A methionine near the end of a helix, just ahead of a cysteine-proline loop, marked this site on the 4Fe-4S single cluster protein from the Terrabacteria group. The binder was an antibody Fv with a heavy chain (HC) and a light chain (LC), each numbered sequentially. All structures and binding outcomes here were predicted from models, not measured.

Target sequence: MSAGGTALHVDWTRCRGRGLCTELFAERLARDEWGYPIARDGSGTRDVPVLPGERDAAADAVAMCPLQALRLVER

Starting design: VH: QVQLVQSGPEVKKPGTSMKISCKASGFSPTIRAVQWVRQARGQRLEWIGWILRSTGKTNYAQKFQERVTITRDMSTSTAYMELSSLRSEDTAVYYCAARSADGHEGGYWGQGTLVTVSS VL: DIQMTQSPSSLSASVGDRVTITCRASQSIEENLNWYQQKPGRAPKLLIYAADILVSGVPSRFSGSGSGTDFTLTISSLQPEDFATYYCQQLYNFTYTFGQGTKLEIK

The two are predicted to dock like this:
């Protein structure tokens, strides 16, 4: 766990690949070929590590997801 | 718990501008996004625009694009909406609504601010 | 901007009735749709998001369905507190336009 205890959780059962979160948290997220958010480090995990300096961008992505498919989790 | 408190009612003359505020109070977490919505008496809700607190990025409805400016002050947890070149049809109750990353599905709504435009 | 059209614009119903309200988007918005309830003099209250997910605390008599362009809100057995105006709102592409509303009145 390299992110100091904060992660961005993606609920894959709710996410529909709209991809707006990758515009708001571009440092850590990219879109796959179907538009779904994936971690830029290639892990494919549904819990994307969030560094302390990245928390604002991750929180914006959570707040702006129209399907409410994202949440911040602490480990 | 977060509460949104809006500035008080205003009476304005046509051709002037109005600027109303929406302040988040209460305990963390921090508000991430604020949208503005208005409703004239007996009329539908109209979405005006939103602002992201962290970056100041905005997006406006096409109808308001030329007359609206939404801003925020990060130090006071306050968002503002300014509408210029006021007309009588701008008479409405103006609401702010906010989202945070706290999992509160319904978000947060202010109490509304009545702005009356009359000559 | 994406246009949202609700129907009917108003309806009268009795306590205990099943009511269906529809909302149509001018282009596909996938599932990016909220339903709100608004009572006079009050801010809107979110009932449903993501087209079909009930907000915690909202009674189970409310339900939503649809995707793409056609959406419905259903109240399975009206209660006295359900007489209000209902709005859909799309949240596609960072724009958040509302439908014109459906006023639900007691018969």
């Amino acid at each position: 766990m390299s992110a100091g205890g904060t992660a961005l959780h993606v609920d894959w059962t709710r996410c529909r690949g709209r991809g707006l979160c990758t515009e708001l948290f571009a440092e850590r997220l990219a879109r796959d070929e179907w538009g779904y958010p994936i971690a830029r480090d290639g892990s494919g995990t549904r819990d994307v590590p969030v560094l302390p300096g990245e928390r604002d961008a991750a929180a914006d992505a959570v707040a702006m997801c129209p399907l409410q498919a994202l949440r911040l989790v602490e480990r | 718990q977060v509460q949104l408190v809006q500035s008080g009612p205003e009476v304005k003359k046509p051709g002037t501008s109005m600027k109303i505020s929406c302040k988040a109070s209460g305990f963390s977490p921090t508000i991430r996004a604020v949208q503005w919505v208005r409703q004239a008496r007996g009329q539908r809700l109209e979405w005006i625009g939103w602002i992201l607190r962290s970056t100041g990025k905005t997006n406006y409805a096409q109808k308001f694009q030329e007359r609206v400016t939404i801003t925020r002050d990060m130090s006071t947890s306050t968002a503002y909406m300014e509408l210029s070149s006021l007309r009588s049809e701008d008479t409405a109750v103006y609401y702010c609504a906010a989202r945070s990353a706290d999992g509160h599905e319904g978000g947060y709504w202010g109490q509304g601010t009545l702005v009356t435009v009359s000559s | 901007d994406i246009q949202m059209t609700q129907s009917p614009s108003s309806l009268s119903a009795s306590v205990g009735d099943r009511v269906t309200i529809t909302c149509r988007a001018s282009q596909s918005i996938e599932e990016n749709l909220n339903w709100y309830q608004q009572k006079p003099g009050r801010a809107p209250k979110l009932l449903i998001y993501a087209a079909d997910i009930l907000v915690s605390g909202v009674p189970s008599r409310f339900s939503g369905s649809g995707s793409g362009t056609d959406f419905t809100l259903t109240i399975s057995s009206l209660q006295p507190e359900d007489f209000a105006t209902y709005y859909c709102q799309q949240l596609y592409n960072f724009t958040y336009t509302f439908g014109q509303g459906t006023k639900l009145e007691i018969k």

In the starting model, HC W50 and HC L52 lay against that methionine, M64, while HC R32 formed salt bridges with target D56 and D60. The LC covered the loops carrying target R16, R18, P66 and L67. This design was the first baseline, and any variant that improved on the baseline replaced it.

R to G at position 99 of the HC likely made a far looser binder than the baseline. This CDR-H3 arginine had rested against target A63, and with glycine the complex could not be modelled reliably. Glycine removes the side chain and frees the backbone, either of which might have unsettled the loop.

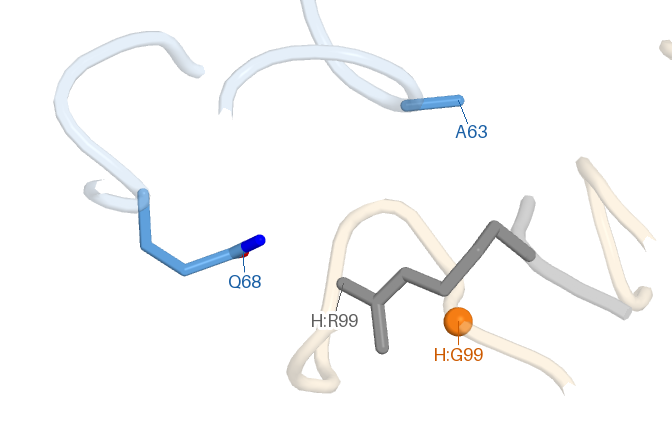
R to G at HC position 99 near target A63 and Q68, with the old side chain gray, the new one orange and target residues blue. Only one of the repeated predictions is pictured each time, with dashes for its possible hydrogen bonds; the text counts only contacts that most of the models share.

For E to D at position 105 of the HC, affinity was estimated to be close to the baseline's. Both residues hydrogen-bonded to target Q68 through their backbone, which would explain why a shorter side chain mattered little. The salt bridge from LC E31 to target R16 also disappeared, at no evident net cost. The mutation was not kept.

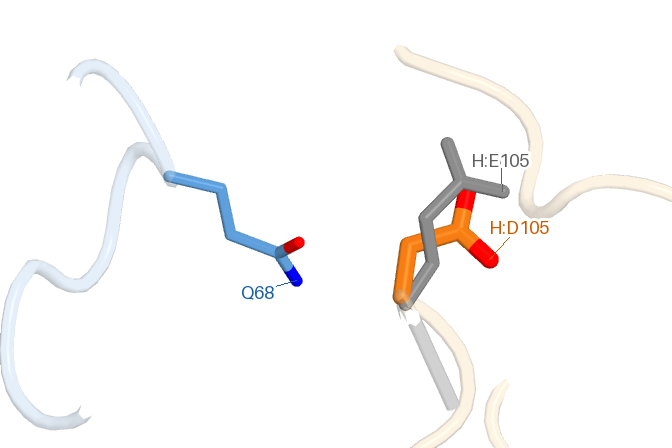
E to D at HC position 105, with target Q68.

The predicted outcome for N to S at position 93 of the LC was a wash. The CDR-L3 asparagine had hydrogen-bonded to target R18, which the shorter serine only grazed, and LC F94 lost contact with target L24. In possible compensation, HC R53 gained a salt bridge to target D56, and HC S54 a backbone hydrogen bond to D60. The baseline stood.

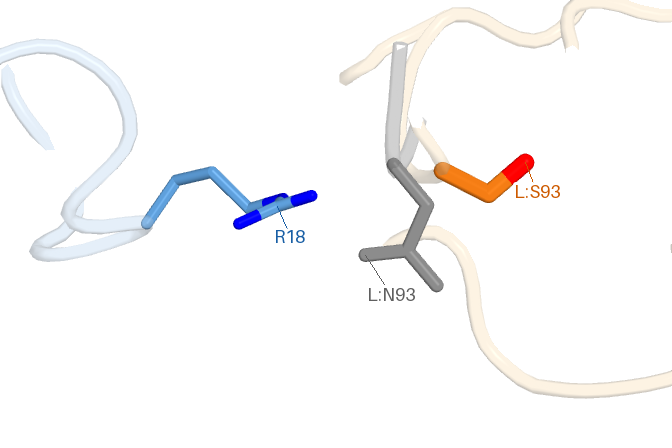
N to S at LC position 93, with target R18.

With R to S at position 99 of the HC, modelled recognition of the target improved. Serine still packed against target A63. Elsewhere, the backbone of LC L91 gained a hydrogen bond to target R18, while HC E105 lost its bond to Q68 and LC I53 left R14. Given the glycine result, the position seemed to suit a side chain that was small but present. This became the baseline.

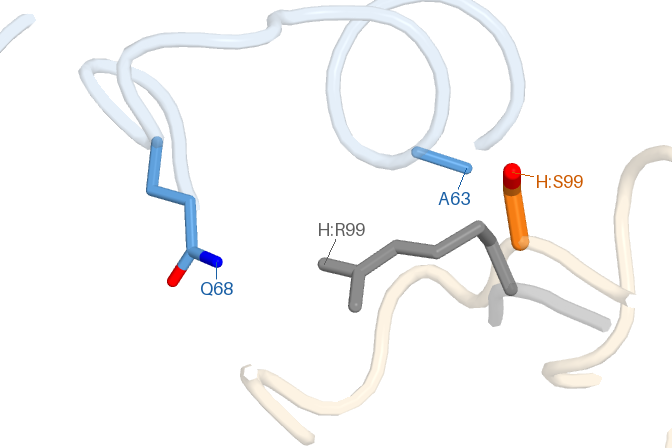
R to S at HC position 99, with target A63 and Q68.

G to A at position 103 of the HC, together with F to I at position 94 of the LC, likely loosened binding greatly. The glycine had skimmed target Q68 and the phenylalanine had covered target L20 and L24, but the variant had no dependable docked structure. Alanine may have restricted a CDR-H3 turn, or isoleucine may have fitted the leucines less well than a ring. The pairing left the cause open.

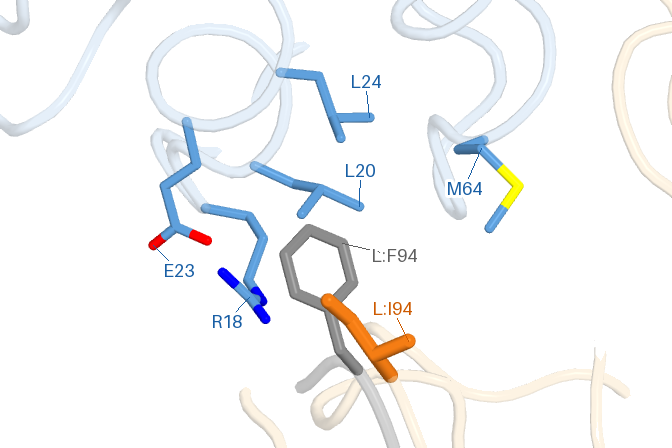
F to I at LC position 94, with target R18, L20, E23, L24 and M64.

For S to T at position 100 and A to L at position 101, both in the HC, estimated affinity was higher than the baseline's. Threonine, like serine, only brushed target A63. Leucine kept alanine's contacts with target A59 and V62 and reached on to L72, in a strand. Fuller burial of this hydrophobic patch was a plausible explanation, although neither mutation was tested alone. Both were carried forward.

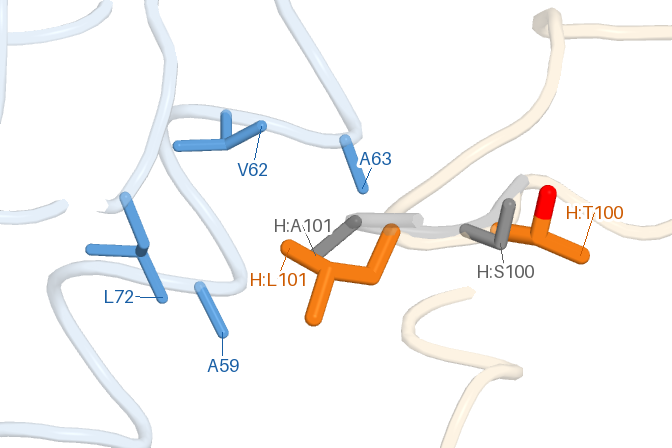
S to T at HC position 100 and A to L at HC position 101, with target A59, V62, A63 and L72.

The computed outcome for E to Q at position 30 and L to Y at position 91, both in the LC, was a large loss. E30 had lain against target R16, while L91 had packed against target P66 and bonded to R18 through its backbone. The variant could not be placed with confidence. Removing a negative charge beside an arginine could have hurt, as could crowding the proline with a tyrosine ring.

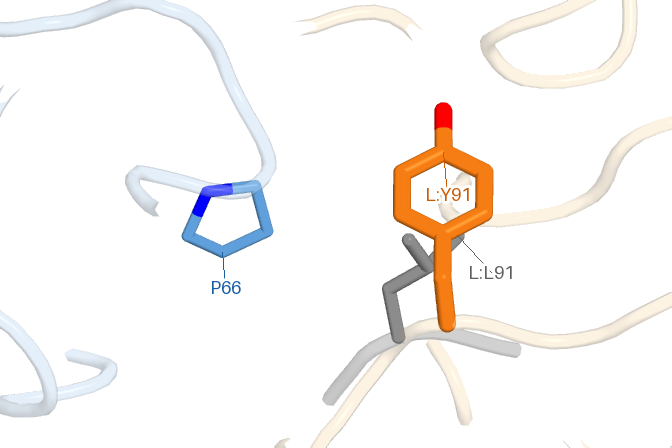
L to Y at LC position 91, with target P66.

With A to Y at position 50 of the LC, predicted recognition was much poorer than in the baseline. The CDR-L2 alanine had sat directly against target L67, and the tyrosine variant yielded no trustworthy complex. A spot where a methyl group already met the target probably had little room for a ring.

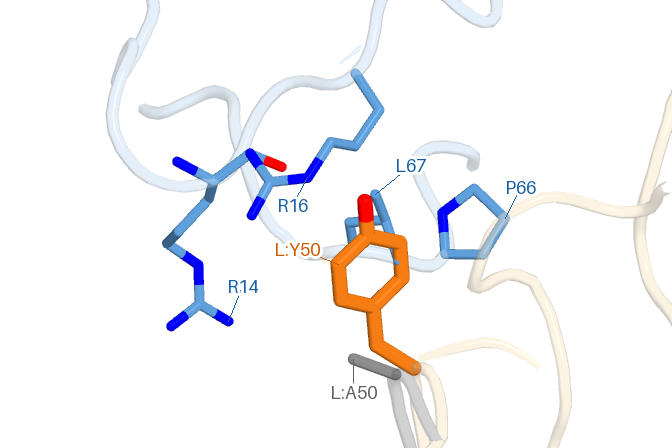
A to Y at LC position 50, laid onto the earlier design's pose, with target R14, R16, P66 and L67.

Y to T at position 92 of the LC likely made a much looser binder. Tyrosine had both packed against target R18 and hydrogen-bonded to it through the backbone, whereas threonine left the binding mode uncertain. A broad aromatic face can lie along an arginine in a way that a short, branched side chain cannot.

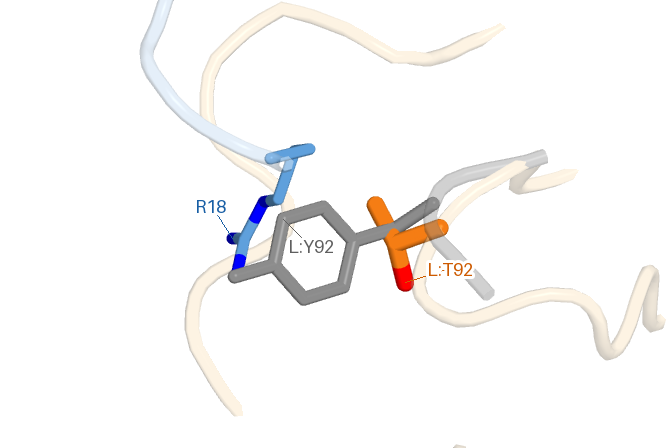
Y to T at LC position 92, with target R18.

For S to R at position 99 of the HC, which restored the starting residue, affinity was estimated to be far below the baseline's. Serine by now only lightly touched target A63 and M64. Arginine hydrogen-bonded to the A63 backbone and packed against M64, and LC F94 gained contact with target E23 and M64. However, HC E105 came off M64, LC E30 left target R16, and LC L91 lost its backbone bond to R18. The long side chain seemed to win local contacts at the expense of the wider fit, so serine stayed.

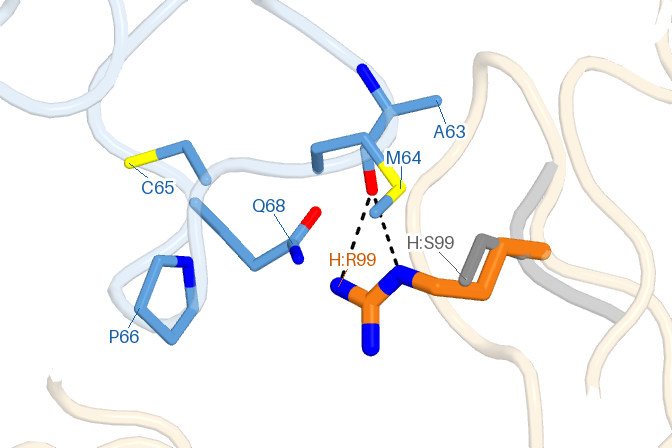
S to R at HC position 99, with target A63, M64, C65, P66 and Q68.

The predicted outcome for E to W at position 105 of the HC, with F to H at position 94 of the LC, was a heavy loss. The glutamate had lain against target M64 and the phenylalanine against L20 and L24, and no convincing arrangement emerged for the variant. Tryptophan may have been too bulky, or histidine too polar for the leucines. Again, F94 had not been changed alone.

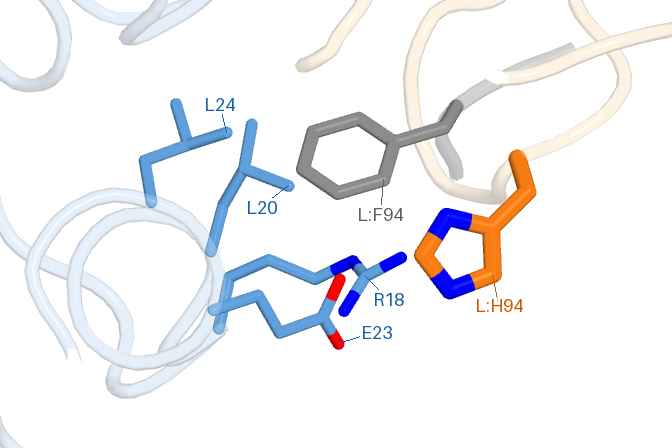
F to H at LC position 94, with target R18, L20, E23 and L24.

With Y to H at position 92 of the LC, modelled recognition was far poorer. Histidine preserved the backbone hydrogen bond to target R18 but lost the packing against it. Taken with threonine, this suggested that the backbone bond was insufficient and that tyrosine's larger ring mattered.

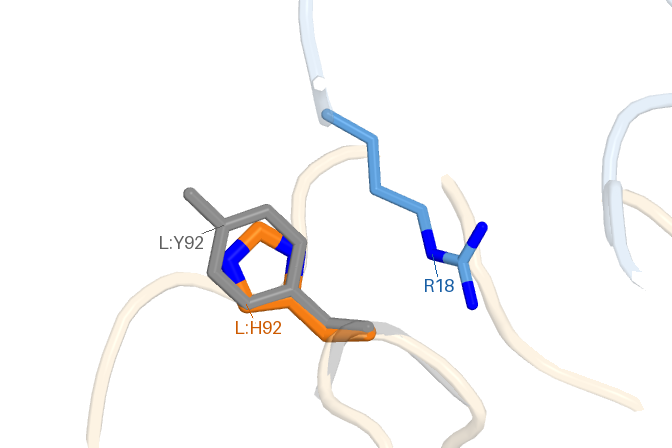
Y to H at LC position 92, with target R18.

N to E at position 93 of the LC likely made a tighter binder than the baseline. Both side chains made only glancing contact with target R18 and L20, so the contacts did not explain the gain. A negative charge near the arginine may have helped at longer range, which would fit the lack of benefit from neutral serine. This variant became the baseline.

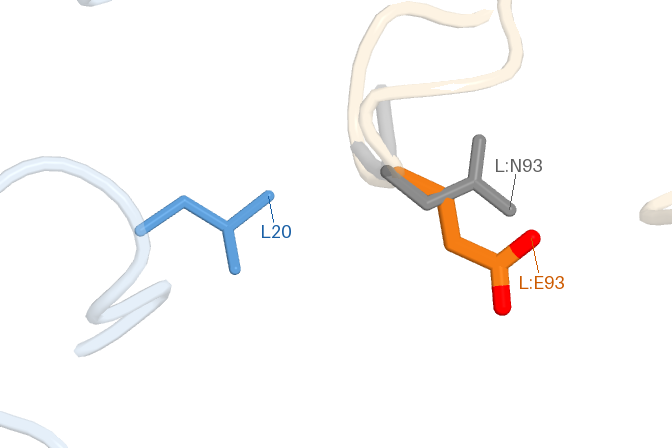
N to E at LC position 93, with target L20.

For K to R at position 57 of the HC, with E to I at position 31 of the LC, estimated affinity was much lower. The lysine had hardly reached target E23, whereas the glutamate had packed against target R16 and formed a salt bridge with it. The variant's docking was unreliable. Putting a hydrophobic residue against R16 was the more obvious suspect, but the mutations were not separated, and that bridge had vanished earlier without a net penalty.

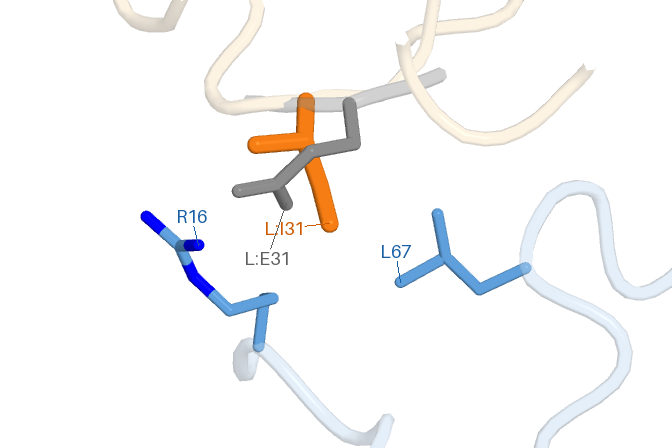
E to I at LC position 31, with target R16 and L67.

The computed outcome for A to D at position 50 of the LC was a large loss. Alanine's contact with target L67 gave way to a complex too uncertain to interpret. Pressing a carboxylate against leucine would be costly, and together with tyrosine this pointed to a need for something small and nonpolar.

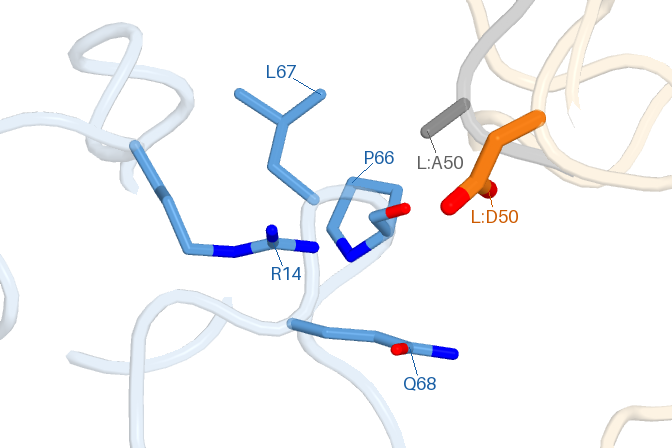
A to D at LC position 50, with target R14, P66, L67 and Q68.

The best design carried HC S99, T100 and L101 and LC E93. It was predicted to bind far better than the start, with a confidently modelled interface.

Final design: VH: QVQLVQSGPEVKKPGTSMKISCKASGFSPTIRAVQWVRQARGQRLEWIGWILRSTGKTNYAQKFQERVTITRDMSTSTAYMELSSLRSEDTAVYYCAASTLDGHEGGYWGQGTLVTVSS VL: DIQMTQSPSSLSASVGDRVTITCRASQSIEENLNWYQQKPGRAPKLLIYAADILVSGVPSRFSGSGSGTDFTLTISSLQPEDFATYYCQQLYEFTYTFGQGTKLEIK

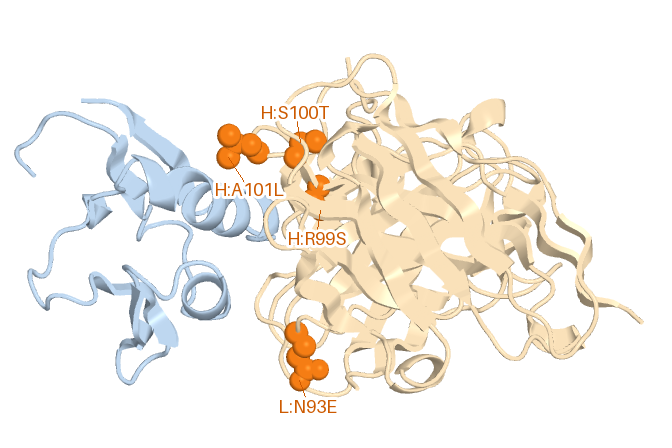
The whole final complex, with the target pale blue, the binder pale orange and side chains that differ from the start as orange spheres.

On the target's helical side, the predictions favored a small serine at HC 99 and, in combination, threonine at HC 100 with a leucine at HC 101 reaching target A59, V62 and L72. The best model also kept HC R32 against target D56 and D60, and HC W50 and L52 over M64, though these were never varied.

Along the target's loops, they favored a small nonpolar residue at LC 50 against L67, tyrosine at LC 92 against R18, and an acid at LC 93. Less certainly, since they changed only in pairs, they favored keeping the LC acids E30 and E31 by target R16, LC L91 on P66, LC F94 on L20 and L24, and HC G103 by Q68. They argued against glycine or arginine at HC 99, bulk or negative charge at LC 50, and smaller side chains at LC 92.